A single tryptophan sits on a strand at the site we are looking at, in the company of valines, glutamates and arginines. It belongs to our target, a bacterial pyridoxamine 5'-phosphate oxidase N-terminal domain-containing protein.

Here is the target: MTDESWRGKVGALDDEAIEAFLEEPQIARLACLDLEGWPYAVPMWHEWREGAFWLVARQKSAWARFLQNDERCALTIDESGAQRKVTGQFRAVIVEEPNVGGAWVPVAERMSVRYLGENGVKYLEPTLDKPRWLIRLDPVKMQTWQGNDWAGRYK

And here is our starting binder, a nanobody: EVQLVESGGGLVRAGGSLRLSCAASLRTSDFNRAALGWFRQDPGKEREFVAAIVGREGLTSYPDSVKGRFTISKDNARNAVYLQMNNLKPEDTAVYYCAVSRQALNRAERVDYWGQGTQVTVSS

Predicted structure:
């Protein structure tokens, strides 16, 4: 029997599946515009919360300055296993310019645990005196996709 | 147009407390996402950042001069933000302004809308 079911089937994730996927510690890829208008791409940690992506940047991060200059960006998150993907276009909001001890701290603490496990706060704590941006990405358009049937299943 | 109406100012003795309120004429969805806060100003000086609260979660930020004494909070259902000021000192005497911004609220030049201000006077 010749069967194309292993190729997978693209379908939108429902709201619960989106929330579940975005809670996993997958690396996000941000695309933004540098000061000359060239695309600039960078991997990062994220937090999906309150219908937006929250990002924490070191004071000297180029991409934070790029987003301050031009709020338009894209972000994609994928995984190698079940082939879940989220991609979208966003407008960046600079929630806080670089500061110490501000609103970014709880976000950074949650992300450190999510990406590094229970020891994550241990690695964050010595750096809390270094100023950071808090940035929120507000969705303009998001697309979701899962193609889990194309994986090589043997019959 | 966004309007911000402060209340709760007045005269209080050093060591006392006051609670400032600010009613915002924002749609509830905009209020939930906005950065809201308080600044204060002595005559002839620039406005000084006092407190900010951001998002539905209510992430907060304070300068060292008020940290531990002042607490900002919000009521998303009433589109209101509050500043609880405890252990007041004479140097806290100022006009207090409610502020809302789409962007970084820890800088006065980034504020989109200001209230008209409410006087707080702390007597020794």
């Amino acid at each position: 029997m010749t069967d194309e079911s292993w190729r997978g089937k693209v379908g939108a994730l429902d709201d619960e599946a989106i929330e579940a996927f975005l809670e996993e510690p997958q690396i996000a890829r941000l695309a933004c515009l540098d000061l000359e208008g060239w695309p600039y791409a960078v991997p990062m940690w994220h937090e999906w919360r309150e219908g937006a992506f929250w990002l924490v940047a070191r004071q000297k991060s180029a991409w934070a300055r790029f987003l301050q200059n031009d709020e338009r960006c894209a972000l994609t998150i994928d995984e190698s296993g079940a082939q879940r993907k989220v991609t979208g276009q966003f407008r960046a909001v600079i929630v806080e310019e670089p500061n110490v001890g501000g609103a970014w701290v709880p976000v950074a603490e949650r992300m450190s645990v999510r990406y590094l496990g229970e020891n994550g706060v241990k690695y964050l704590e010595p750096t809390l005196d270094k100023p950071r941006w808090l940035i929120r990405l507000d969705p303009v358009k998001m697309q979701t996709w899962q193609g889990n049937d194309w994986a090589g299943r043997y019959k | 147009e966004v309007q911000l109406v402060e209340s709760g100012g007045g005269l209080v003795r050093a060591g006392g407390s006051l609670r400032l309120s600010c009613a915002a004429s924002l749609r509830t969805s905009d209020f939930n996402r906005a950065a809201l806060g308080w600044f204060r100003q002595d005559p002839g000086k620039e406005r000084e950042f006092v407190a900010a609260i951001v998002g539905r979660e209510g992430l907060t930020s304070y300068p060292d001069s008020v940290k531990g004494r002042f607490t900002i909070s919000k009521d998303n259902a009433r589109n209101a933000v509050y500043l609880q000021m405890n252990n007041l000192k004479p140097e806290d005497t100022a006009v207090y302004y409610c502020a809302v911004s789409r962007q970084a609220l820890n800088r006065a030049e980034r504020v989109d809308y200001w209230g008209q201000g409410t006087q707080v006077t702390v007597s020794s």

Every complex we discuss is modelled, and every binding outcome is predicted from those models rather than measured. Numbering runs sequentially along each chain, with no antibody scheme. Each step makes replacements in the best binder so far, which we call the reference.

## Step 1: Q103G

With Q103G, predicted binding comes out far weaker than for the reference. The binder's Q103, in CDR3, only grazes target I94 and V95, yet the glycine variant cannot be placed reliably. Such light contacts don't explain the loss, and we keep the starting design.

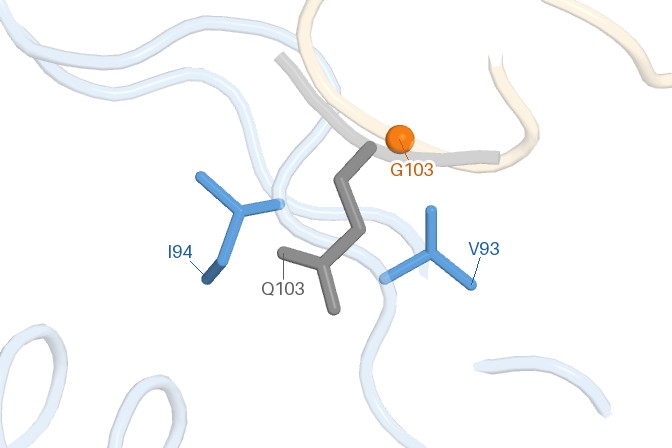
Q103G overlaid on the reference pose, with the old side chain gray, the new residue orange, and target V93 and I94 blue. Each close-up shows one of several predicted models, with close polar atoms joined by dashes; the discussion ignores those that don't recur across predictions.

## Step 2: R33F

Were the binder to take on R33F, we would expect a large loss of binding. In CDR1, R33 forms a salt bridge with target D138 and a backbone hydrogen bond to target R136, despite their like charges. Phenylalanine gives no dependable pose, plausibly because a neutral ring cannot pair with the aspartate.

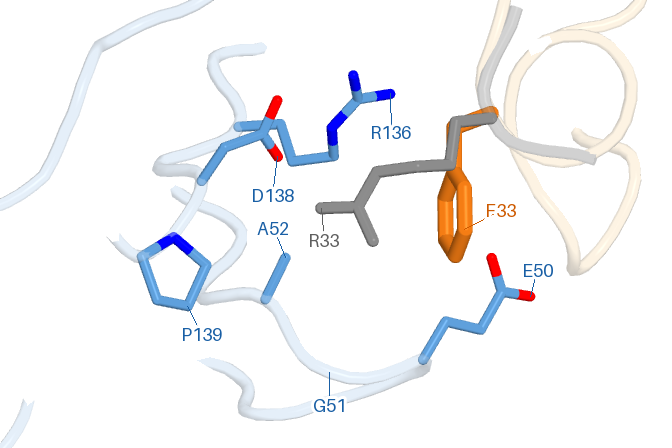
R33F overlaid on the reference pose, near target E50, R136 and D138.

## Step 3: L105V

The L105V variant is predicted to engage the target far more strongly than the reference does. Leucine at this CDR3 position hardly reaches target V95, whereas valine makes a backbone-to-backbone hydrogen bond with it. Binder Q103 also settles against target V93 and bonds to the backbone of I94, although binder A104 leaves target E96.

Valine favors an extended backbone, which may help the loop line up along the target's strand. This becomes our reference.

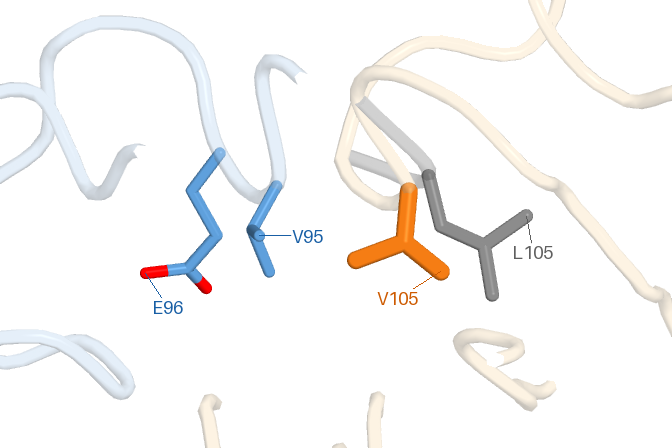
L105V beside target V95 and E96.

## Step 4: R102I

With R102I, computed binding comes out weaker than for the reference. Either side chain at this CDR3 position only brushes target V93 and I94. Next door, however, binder Q103 loses its hydrogen bond to the target's I94 backbone, so the cost may be indirect. We keep the arginine.

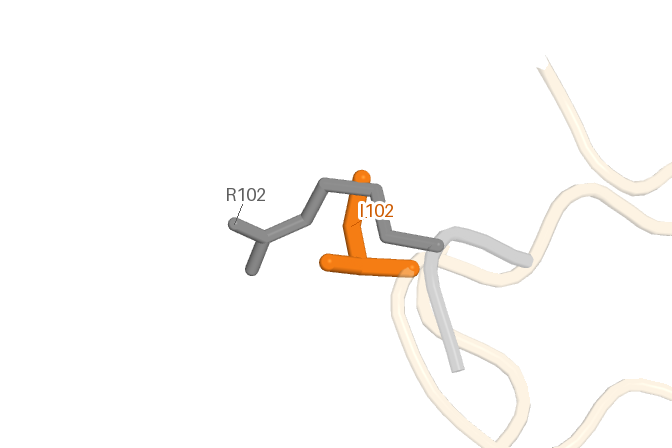
R102I, with no target residue close enough to draw.

## Step 5: E57K

Were the binder to take on E57K, the predicted result would be a large loss of binding. E57, in CDR2, forms salt bridges with target R49 and R110 and a backbone hydrogen bond to target E50. With the target's E47 and E50 nearby, you might expect lysine to fit, but no convincing pose emerges. The target's arginines seem to decide which charge belongs here.

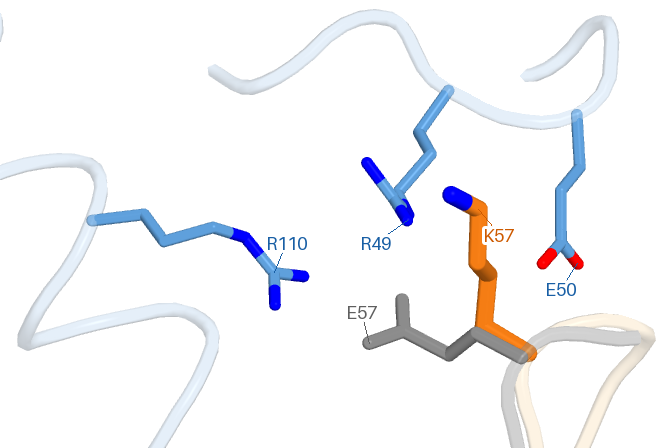
E57K overlaid on the reference pose, with target R49, E50 and R110.

## Step 6: A35I, A104S and R110S

The variant carrying A35I, A104S and R110S is predicted to engage the target more strongly than the reference does. In CDR1, I35 just reaches target V93 and V95, where alanine had no steady contact. In CDR3, S104 keeps the backbone bond to target I94 but stops resting against E97, and S110 gives up arginine's faint contact with that same glutamate.

Elsewhere, binder L59 takes over from V54 against target W54, and binder T60 gains a backbone bond with target A103, while binder Q103 and N106 lose hydrogen bonds. We cannot credit any single replacement, and all three go forward.

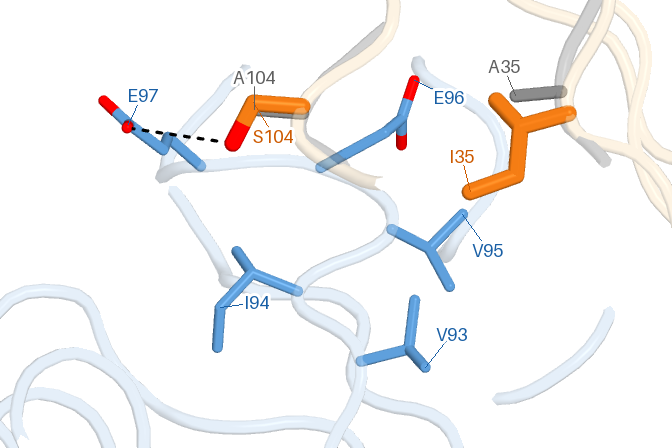
A104S and A35I along target residues V93 to E97.

## Step 7: S61G

With S61G, predicted binding comes out far weaker than for the reference. S61, in CDR2, hydrogen-bonds to target E96 and lies against target G102. The glycine variant has no reliable pose, perhaps because it both removes the hydroxyl and loosens the backbone.

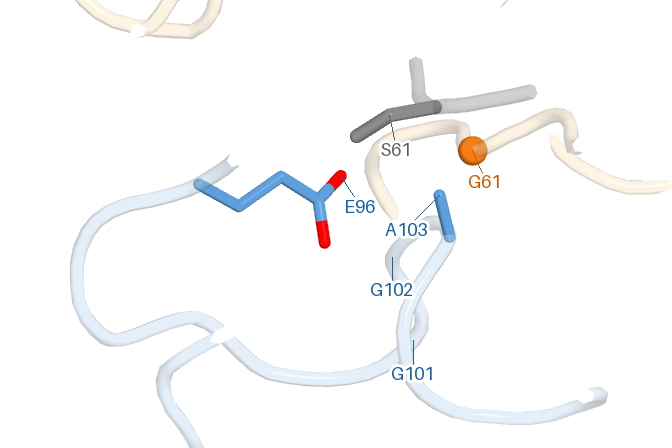
S61G near target E96, G102 and A103.

## Step 8: V54F

Were the binder to take on V54F, we would expect a large loss of binding. Valine at this CDR2 position rests on target V95, and phenylalanine reaches E96 and A103 as well. But binder L59 loses target A103, and binder E57, though now lying against target E50, loses its salt bridge to target R110. The larger ring appears to gain contacts at its neighbors' expense.

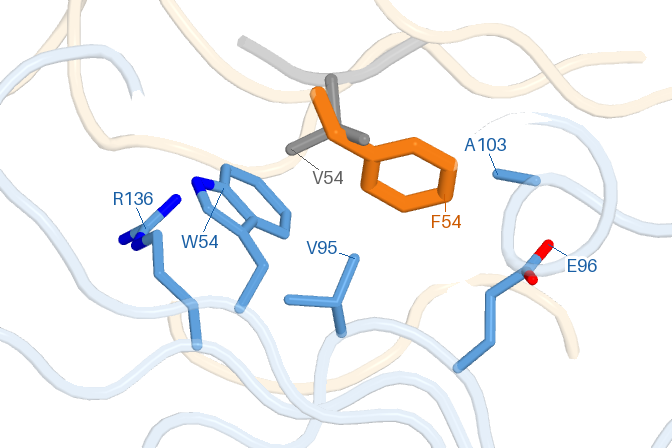
V54F among target W54, V95, E96 and A103.

## Step 9: Q103G

The Q103G variant is now predicted to engage the target more strongly than the reference does. Glycine, like the glutamine before it, only skims the target around V93 and I94. The gains lie elsewhere: binder S104 adds a backbone bond with target V95, binder V105 nestles against that valine, and binder V54 returns to target W54.

This same replacement fared badly in step 1. Presumably the intervening changes let the loop use glycine's small size or flexibility to fit the strand. We carry it forward.

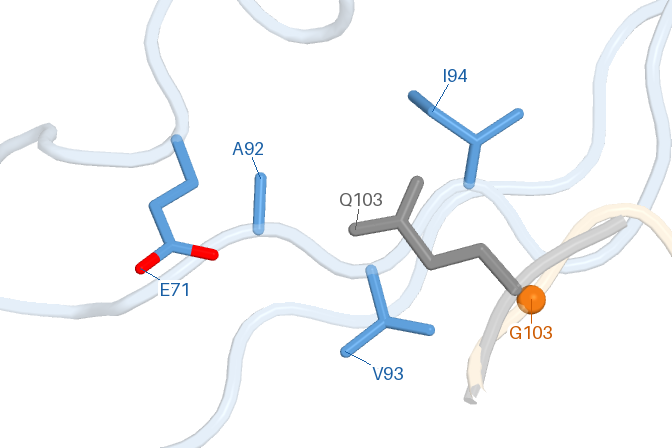
Q103G with target E71, A92, V93 and I94.

## Step 10: G55H

With G55H, computed binding comes out far weaker than for the reference. G55, in CDR2, scarcely meets target E50, and histidine leaves the binder without a trustworthy placement. That faint contact explains little, though the loop may need a shape that glycine adopts easily.

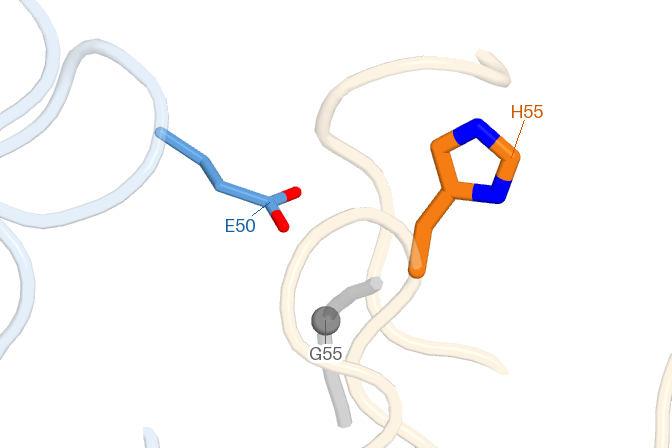
G55H beside target E50.

## Step 11: E109S

Were the binder to take on E109S, we would expect essentially no change in binding. Neither glutamate nor serine at this CDR3 position holds a lasting contact with the target. The reference stays as it is.

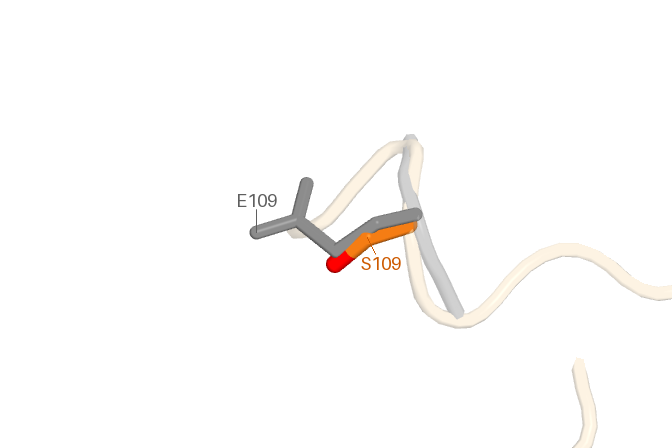
E109S, with no target residue near enough to show.

## Step 12: L59A

The L59A variant is predicted to engage the target far less strongly than the reference does. L59, in CDR2, covers a hydrophobic patch made of target W54, A103, P106 and V107. Alanine is probably too short to span it, and the variant finds no reliable pose.

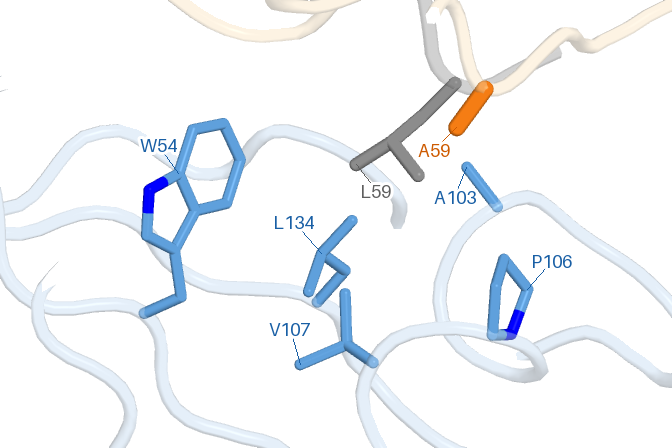
L59A facing target W54, A103, P106 and V107.

## Step 13: I35P, R56K and S110R

With I35P, R56K and S110R, predicted binding comes out weaker than for the reference. Proline in CDR1 only grazes target V95, where isoleucine sits snugly. K56 in CDR2 preserves arginine's contacts with target E50, and binder R110 in CDR3 gains a salt bridge to target E97.

Other contacts form too, but binder L59 loses target W54 and V107, and binder S104 loses its backbone bond with target V95. Those losses may outweigh the gains, though we cannot assign them to one replacement.

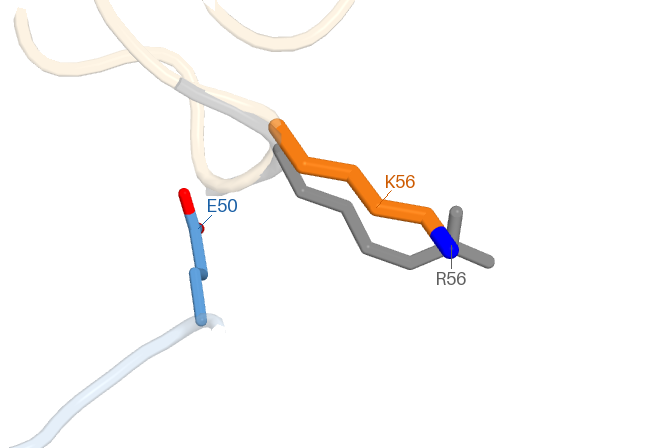
R56K beside target E50.

## Step 14: G103P

Were the binder to take on G103P, the predicted result would be a large loss of binding. Proline brushes the same target residues as glycine, V93 to V95. However, binder S104 loses its hydrogen bonds with target V95 and E97, and binder V54 leaves target W54. A rigid ring may keep CDR3 from following the strand.

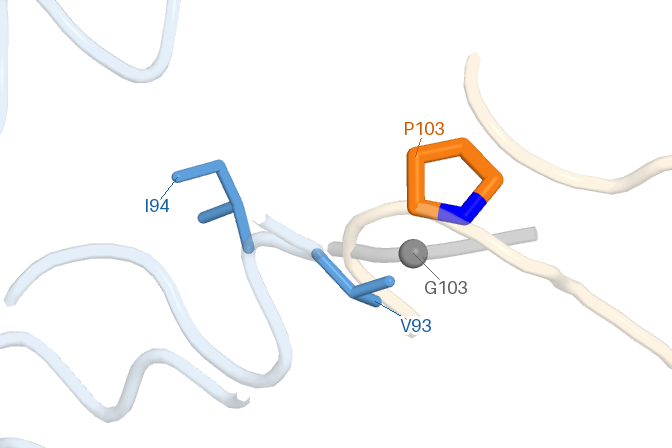
G103P next to target V93 and I94.

## Step 15: V54F, S104G and R107S

The variant carrying V54F, S104G and R107S is predicted to engage the target far less strongly than the reference does. In the reference, binder V54 rests on target W54 and V95, while CDR3 holds target E97 through a hydrogen bond from S104 and a salt bridge from R107. The variant has no dependable pose. V54F is costly alone in step 8, but we cannot separate the three effects here.

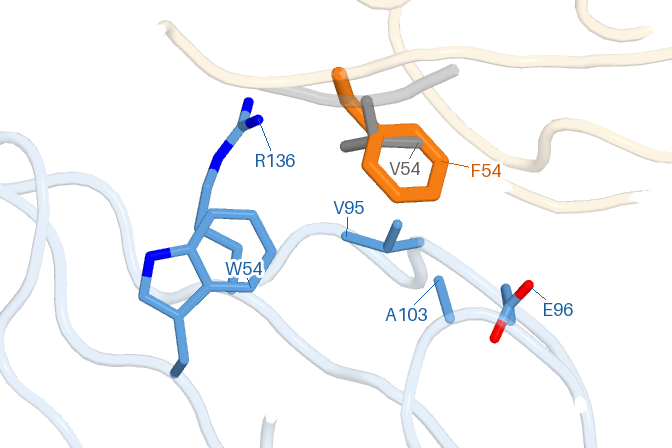
V54F with target W54, V95, E96 and A103.

## Step 16: G103R

With G103R, computed binding comes out far weaker than for the reference. Glycine lies lightly along target V93 to V95, and the arginine variant cannot be placed with confidence. A long, charged side chain may be hard to accommodate beside this hydrophobic stretch.

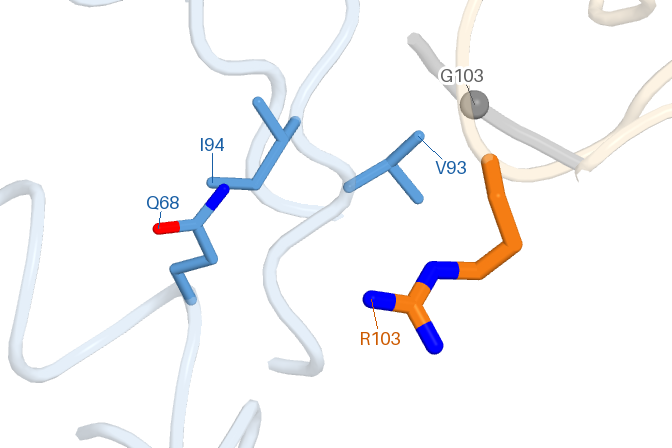
G103R overlaid on the reference pose, near target Q68, V93 and I94.

## Step 17: R33S, I35V and G55T

Were the binder to take on R33S, I35V and G55T, we would expect a large loss of binding. Together they remove the charge that pairs with target D138, shorten the side chain on target V95, and add bulk near target E50. No convincing pose results, and any of the three could contribute.

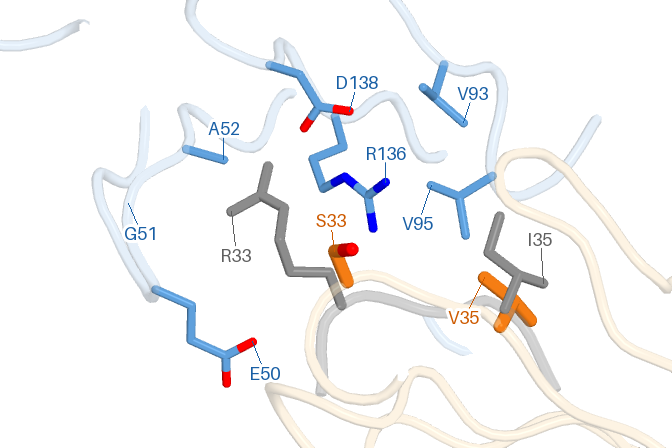
R33S and I35V overlaid on the reference pose, with target V93, V95, R136 and D138.

## Step 18: R56Q, E57N and L59V

The variant carrying R56Q, E57N and L59V is predicted to engage the target far less strongly than the reference does. These CDR2 replacements alter the residue lying against target E50, neutralize the partner of target R49 and R110, and shorten the leucine on target W54. The pose is uncertain. Lost charge and reach would fit steps 5 and 12, but neither is isolated here.

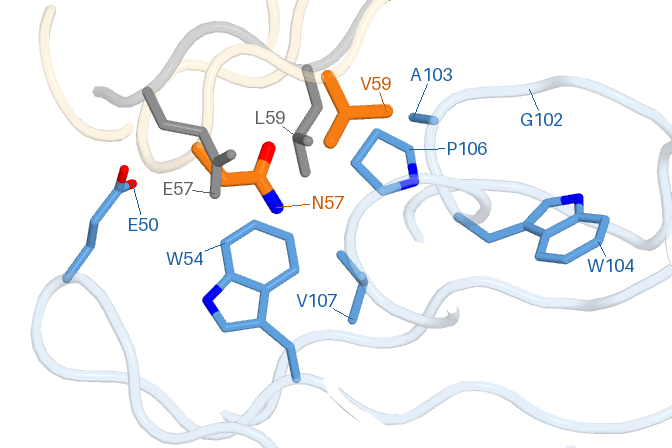
L59V and E57N overlaid on the reference pose, near target E50, W54, P106 and V107.

## What this target asks for

Our best design is the one from step 9, carrying A35I, Q103G, A104S, L105V and R110S. It is predicted to bind far better than the start, with a confidently modelled interface.

Here is its sequence: EVQLVESGGGLVRAGGSLRLSCAASLRTSDFNRAILGWFRQDPGKEREFVAAIVGREGLTSYPDSVKGRFTISKDNARNAVYLQMNNLKPEDTAVYYCAVSRGSVNRAESVDYWGQGTQVTVSS

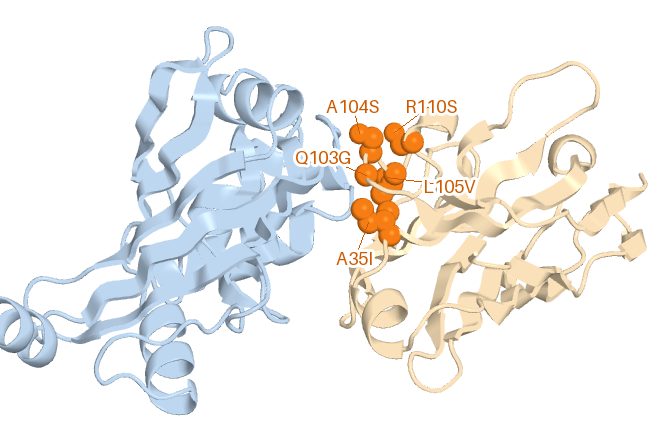
The final complex, with the target pale blue, the binder pale orange, and side chains that differ from the start as orange spheres.

The predictions favor a CDR3 that pairs its backbone with target I94 and V95. That means valine at binder position 105, a small residue such as serine at 104 and, once the other retained replacements are present, glycine at 103. They also favor hydrophobic side chains of fitting size: binder L59 on the patch around target W54, and a compact V54 between target W54 and V95. Binder I35 rests on V95 too, though its own contribution is untested.

Around that core, the favored design pairs binder R33 with target D138, binder E57 with target R49 and R110, binder S61 with target E96, and binder R107 with target E97. In the binder, the predictions argue against losing the charge at 33 or reversing it at 57, trimming 59 or 61, adding bulk at 54 or 55, and putting proline or arginine at 103.